Biochemist: The target is the antirestriction protein ArdR from the Pseudomonas syringae group: MQQLIEALRSTAAKWRAGNLEYREGVVLIWQGAVYGWKDSLRDPSDENPGVYAVNETDHIFIAEGGDECNGAKCWVAAVLDNK

The starting nanobody, numbered sequentially rather than by an antibody scheme, is: QVQLQESGGGLVAAGGSLRLSCAASGNFPSIGVYGWYRQAPGKERELVASINLPGRARYADSVKGRFTISRDNAKNTVYLAMASLKPEDTAVYYCAANLFYTSYRGYDEEAYYQYWGQGTQVTVSS

In silico complex, binder last:
Amino acid sequence: MQQLIEALRSTAAKWRAGNLEYREGVVLIWQGAVYGWKDSLRDPSDENPGVYAVNETDHIFIAEGGDECNGAKCWVAAVLDNK
Amino acid sequence: QVQLQESGGGLVAAGGSLRLSCAASGNFPSIGVYGWYRQAPGKERELVASINLPGRARYADSVKGRFTISRDNAKNTVYLAMASLKPEDTAVYYCAANLFYTSYRGYDEEAYYQYWGQGTQVTVSS
Repeated sequence: MQQLIEALRSTAAKWRAGNLEYREGVVLIWQGAVYGWKDSLRDPSDENPGVYAVNETDHIFIAEGGDECNGAKCWVAAVLDNK
Repeated sequence: QVQLQESGGGLVAAGGSLRLSCAASGNFPSIGVYGWYRQAPGKERELVASINLPGRARYADSVKGRFTISRDNAKNTVYLAMASLKPEDTAVYYCAANLFYTSYRGYDEEAYYQYWGQGTQVTVSS
């Protein structure tokens, strides 16, 4: 669990360092690869279930529910900072 | 730099099938989104289908149920399987790609893709 969170944050930070115009919003990560960016955490149905989103303050979200045909139902926080 | 090479176009009778391929090459970590566009003579280029890295596909209404987009991420290749072809599908088909897609205020920023292939002709005879 901790290794996944560290990897997601590192991947997002590395991408942002090479893409400075995208300072806010969320970086979209699928199986360890950045494939997109959104200006805010919205429209979960645009993404597959299982996609990670990492915001500019390193909070992590996962797209849950739905299916590949209809996209995800919601974004769920990975609430791991308080444990 | 991404280079895109389409193949698989040709002449086919109405009701027939074709499968287009587009190979991406160059120096890049991954392709965030592929698109297939088409342009008939005297008409504007239109999006036919797109597919993001996780595999979520979108289709123009005119091809839903007849065309299927897919991608093989290990080979950096995108495909368009076209079935039940109609003379109206006659066009030059273009492969397009972005390294990643961006979305602002709920709009897809797909009005202009960064990389484009040369196009492959598909002709459907009646």

Structural biologist: Every structure and binding effect we discuss is computed, not measured.

Biochemist: Is T102R with R105E, in the binder's CDR3, an upgrade?

Structural biologist: Yes, a predicted upgrade, and it becomes the parent for further mutations. Thr102 rests against the target's Tyr22 and Trp37, whereas Arg102 gives up Trp37 and adds a hydrogen bond to Tyr22. Position 105 bonds to target Asp39 through its backbone either way. Neither mutation can be credited alone.

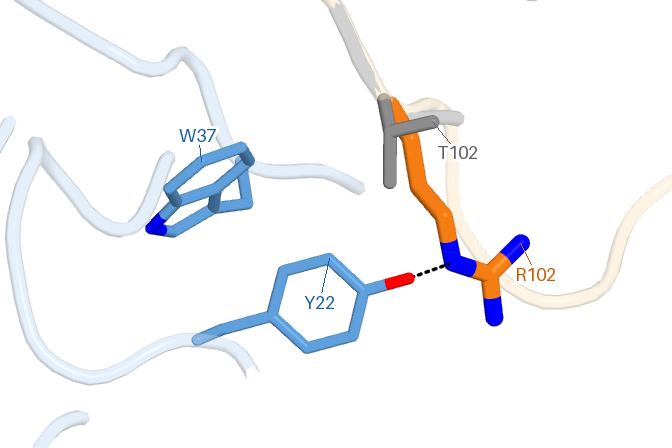
T102R beside target Tyr22 and Trp37, with the old side chain gray, the new one orange and target residues blue. Each close-up shows one of several predicted models, with close polar atoms joined by dashes; the description keeps to bonds found in a majority of the models.

Biochemist: Which direction does affinity move with F100L and Y104S?

Structural biologist: Downward, by prediction, so the parent stays. Leu100 keeps the contact with target Trp15 and adds Tyr22 and Gly36, but Ser104 loses the tyrosine's packing against target Trp37. Contacts also shift around the binder's Asn52, Arg56 and Ser103. Losing either aromatic ring could be responsible.

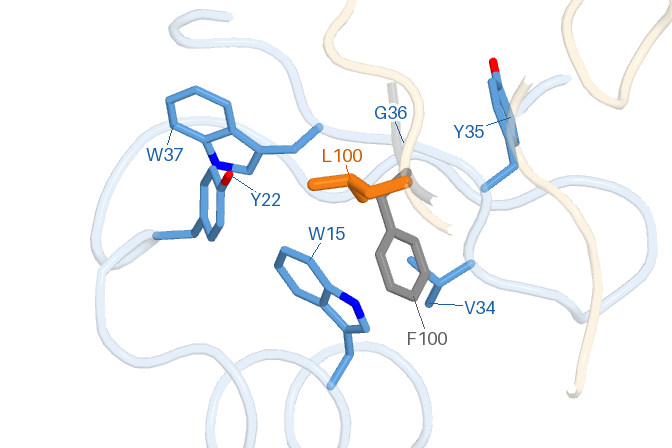
F100L among target Trp15, Tyr22, Tyr35, Gly36 and Trp37.

Biochemist: Is the variant with Y101S and S103P a stronger binder than the parent?

Structural biologist: No, it is predicted to be far weaker, with no reliable placement on the target. In the parent, Tyr101 and Ser103 pair backbone to backbone with target Tyr35, Trp37 and Asp39, like an added strand. Proline has no backbone NH to donate, which plausibly disrupts that pairing, though losing Tyr101's packing against target Leu28 may also matter.

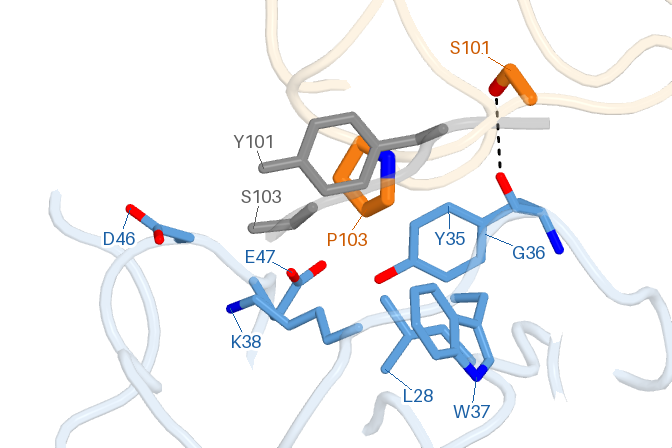
Y101S and S103P with target Leu28 and Tyr35 through Lys38.

Biochemist: Would P54V with Y101F make the binder better?

Structural biologist: Probably not; it looks far worse, and no trustworthy bound arrangement emerges. The parent's Pro54, in CDR2, nestles against target Trp30, Tyr35, Asn48 and Val51. Valine gives up proline's rigid ring, while Phe101 lacks only a hydroxyl. I cannot separate their effects.

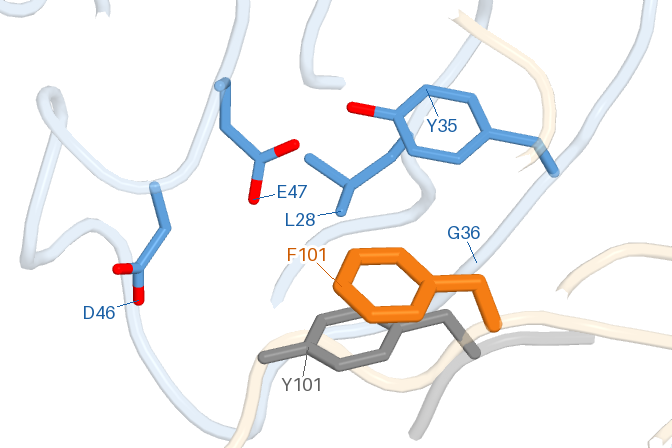
Y101F near target Leu28, Tyr35, Gly36 and Glu47.

Biochemist: Explain what Y101L and Y104K do to binding.

Structural biologist: They impair predicted binding. Leu101 retains its backbone pairing but stops packing against target Leu28 and Gly36, and Lys104 trades target Trp37 for Asp39 and Arg42. The binder's Ser103 also loses its backbone pairing, so the tyrosines may help hold this stretch in place.

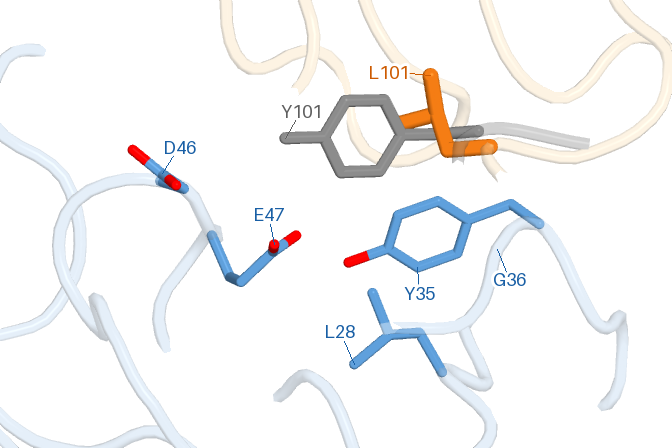
Y101L near target Leu28, Tyr35 and Gly36.

Biochemist: In what direction, if any, would R56D and Y104R move binding?

Structural biologist: Sharply downward in the prediction, which cannot place this variant with confidence. The parent's Arg56, in CDR2, hydrogen-bonds to the backbone of target Ser45 and Cys69 and lies against Asp46 and Glu47. Those acidic neighbors would probably repel aspartate, although replacing Tyr104 may contribute.

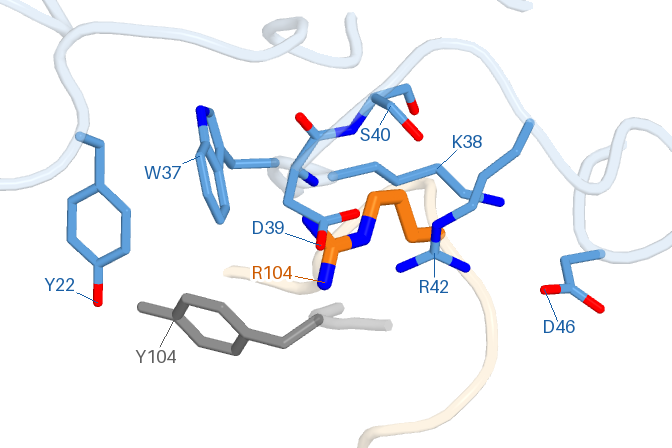
Y104R laid onto the parent's pose, near target Trp37, Asp39 and Arg42.

Biochemist: Is N52T with D108N an upgrade?

Structural biologist: Yes, a computed upgrade, and both mutations carry forward. Thr52 in CDR2 leans on target Tyr35 just as asparagine does, and position 108 in CDR3 has no consistent target contact before or after. The contacts don't explain this gain.

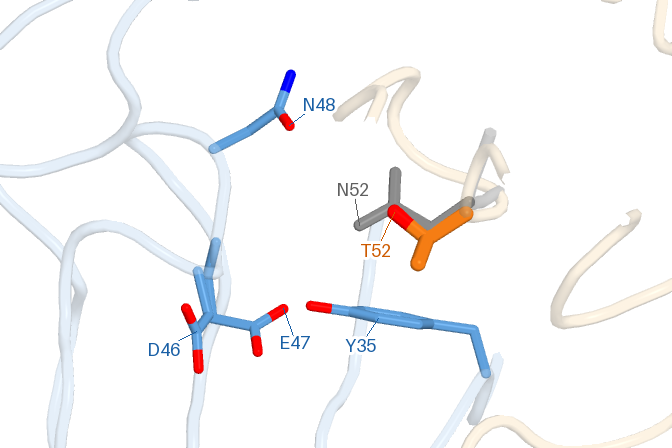
N52T beside target Tyr35, Asp46, Glu47 and Asn48.

Biochemist: Which way does affinity move with T52M and R56Q?

Structural biologist: Downward, as modelled. Met52 still meets target Tyr35. Gln56 touches target Glu47 and bonds to Asn48, but loses arginine's bonds to Ser45 and Cys69 and its packing against Asp46, Asn70 and Gly71. A shorter, neutral side chain seems a poorer fit there, though methionine may share the blame.

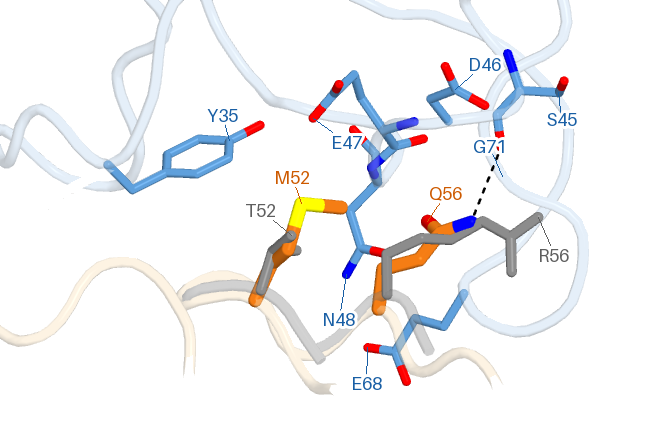
R56Q and T52M with target Tyr35, Ser45 through Asn48, and Gly71.

Biochemist: Is the variant with G32A and Y104L stronger than the parent?

Structural biologist: No, it is expected to be weaker. Ala32 in CDR1 presses on target Tyr35, which glycine only grazes, and Leu104 contacts target Asp39 instead of Trp37 and Arg42. Meanwhile the binder's Thr52 loses Tyr35, and its Pro54 and Arg56 lose their backbone bonds to target Asn48. The added methyl may be nudging CDR2 aside.

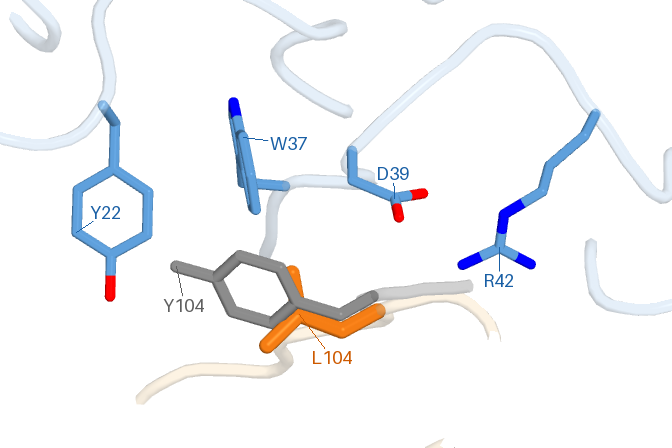
Y104L among target Tyr22, Trp37, Asp39 and Arg42.

Biochemist: Would P54Y with Y101F improve the binder?

Structural biologist: Probably not; predicted binding is far worse, with no dependable docked structure. Tyrosine may be too bulky for Pro54's niche by target Trp30 and Tyr35. However, both variants replacing Pro54 also carry Y101F, so the missing hydroxyl remains a possible cause.

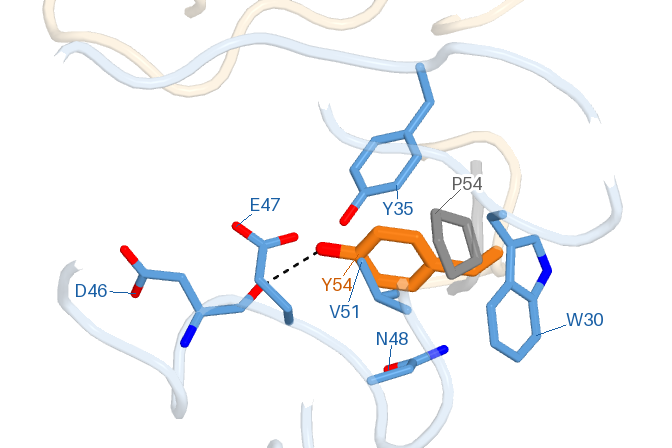
P54Y with target Trp30, Tyr35, Asn48 and Val51.

Biochemist: Explain what Y104L does by itself.

Structural biologist: It leaves predicted binding about unchanged, and the parent keeps tyrosine. Leu104 loses the backbone bond to target Arg42 but still covers Trp37 and adds Asp39. An aromatic ring seems dispensable here, which points to G32A as the liability in the earlier pair.

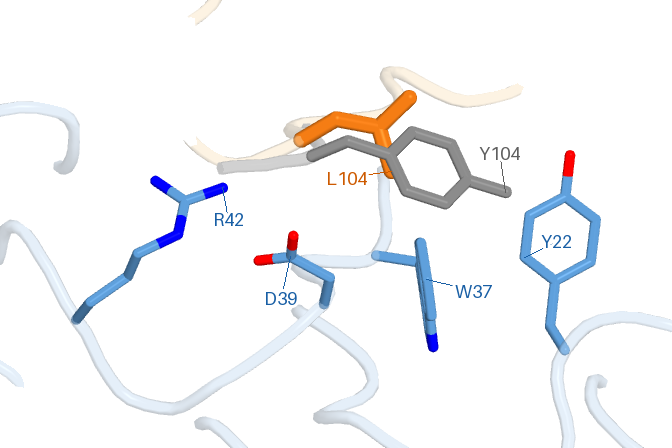
Y104L beside target Trp37, Asp39 and Arg42.

Biochemist: In what direction, if any, would Y101P and S103G move binding?

Structural biologist: Steeply downward, by computation. Pro101 keeps a backbone bond to target Trp37 but loses the one to Tyr35, along with the tyrosine's packing. Gly103 merely brushes target Trp37, Lys38 and Arg42. Proline's missing NH and glycine's flexibility could both unravel the strand pairing.

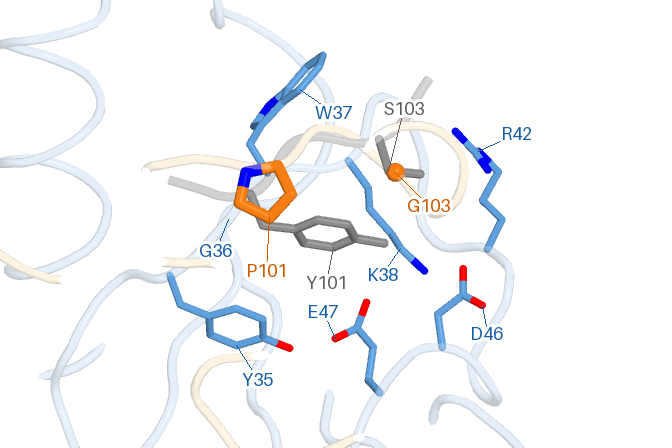
Y101P and S103G along target Tyr35 through Lys38, and Arg42.

Biochemist: Is R56Y with S103Q an upgrade?

Structural biologist: No, a large predicted downgrade. Tyr56 keeps the bond to target Ser45 but loses Cys69 and Asn70, and brings no positive charge. Gln103 preserves the backbone pairing and bonds to target Lys38 and Asp46, but forfeits serine's bonds to Arg42. The new hydrogen bonds apparently don't make up for the losses.

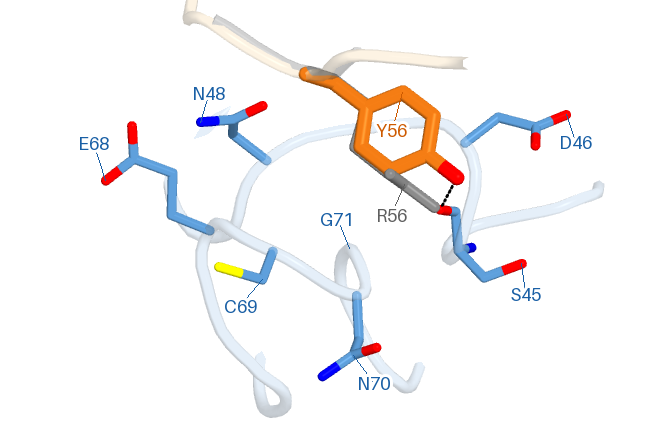
R56Y among target Ser45, Asp46, Cys69, Asn70 and Gly71.

Biochemist: Which direction does affinity move with R102F?

Structural biologist: Upward, in the prediction, and this variant becomes the parent. Arg102 engages only target Tyr22. Phe102 sacrifices the hydrogen bond there but packs against Trp15, Tyr22 and Trp37 together. That aromatic cluster seems to reward a nonpolar ring more than a polar partner.

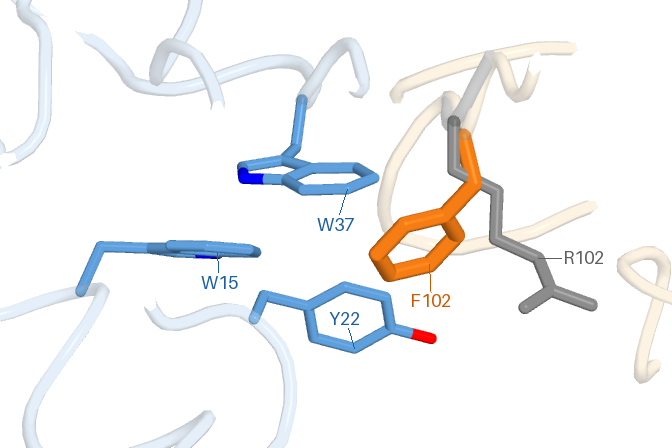
R102F with target Trp15, Tyr22 and Trp37.

Biochemist: Is the S103Y variant a stronger binder than this parent?

Structural biologist: No, it is modelled as far weaker. Tyr103 maintains the backbone pairing with target Trp37 and Asp39, but only rests against Arg42, where serine hydrogen-bonds through both side chain and backbone. Glutamine and glycine lose those bonds too, suggesting that the site favors a small side chain with a hydroxyl.

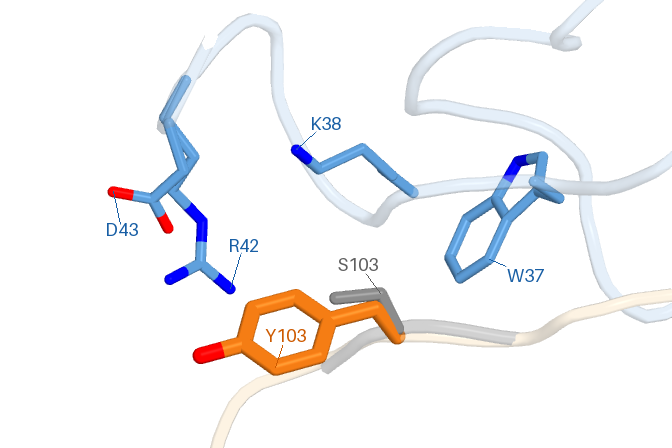
S103Y beside target Trp37, Lys38 and Arg42.

Biochemist: Would F102D make the binder better?

Structural biologist: Probably not; computed binding is far worse. Asp102 hydrogen-bonds to target Tyr22 and still touches Trp37, but no longer reaches Trp15. The binder's Arg56 and Phe100 also shed contacts. Holding a short, negatively charged side chain against aromatic rings likely costs more in lost hydration than the bond repays.

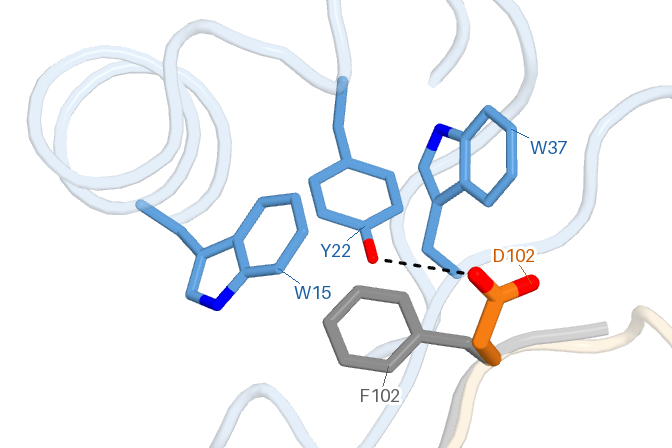
F102D with target Trp15, Tyr22 and Trp37.

Biochemist: Which design comes out best overall?

Structural biologist: The one carrying N52T, T102F, R105E and D108N relative to the start. It is predicted to bind far better than the starting nanobody, with a confidently modelled interface. Its sequence is: QVQLQESGGGLVAAGGSLRLSCAASGNFPSIGVYGWYRQAPGKERELVASITLPGRARYADSVKGRFTISRDNAKNTVYLAMASLKPEDTAVYYCAANLFYFSYEGYNEEAYYQYWGQGTQVTVSS

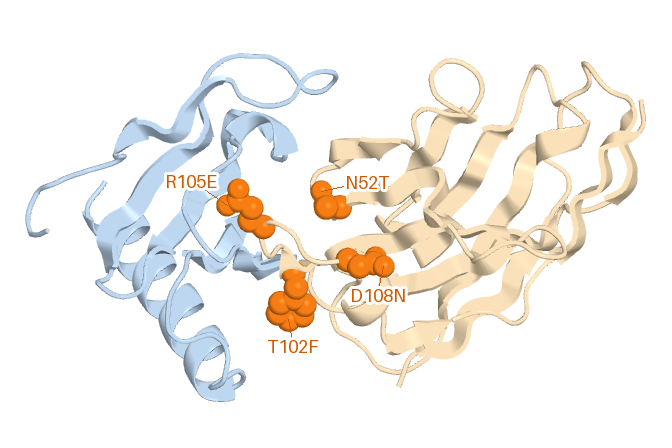
The whole final complex, with the target pale blue, the binder pale orange and side chains that differ from the start as orange spheres.

Biochemist: What does this target want from a binder?

Structural biologist: The predictions favor a CDR3 whose backbone pairs with target Tyr35, Trp37 and Asp39. The clearest side-chain preferences, from single mutations, are an aromatic ring at binder position 102, facing target Trp15, Tyr22 and Trp37, and a small serine at 103, bonding to target Arg42. Binder position 104 accepts tyrosine or leucine.

Paired mutations suggest, less firmly, keeping the binder's Phe100 against target Trp15, its Tyr101 against Leu28 and Tyr35, its compact Pro54 by Trp30, and its long, positive Arg56 beside Asp46 and Glu47. The predictions disfavor proline in the pairing stretch, bulk at 103, aspartate at 102 and probably at 56, and apparently even an added methyl on the binder's Gly32.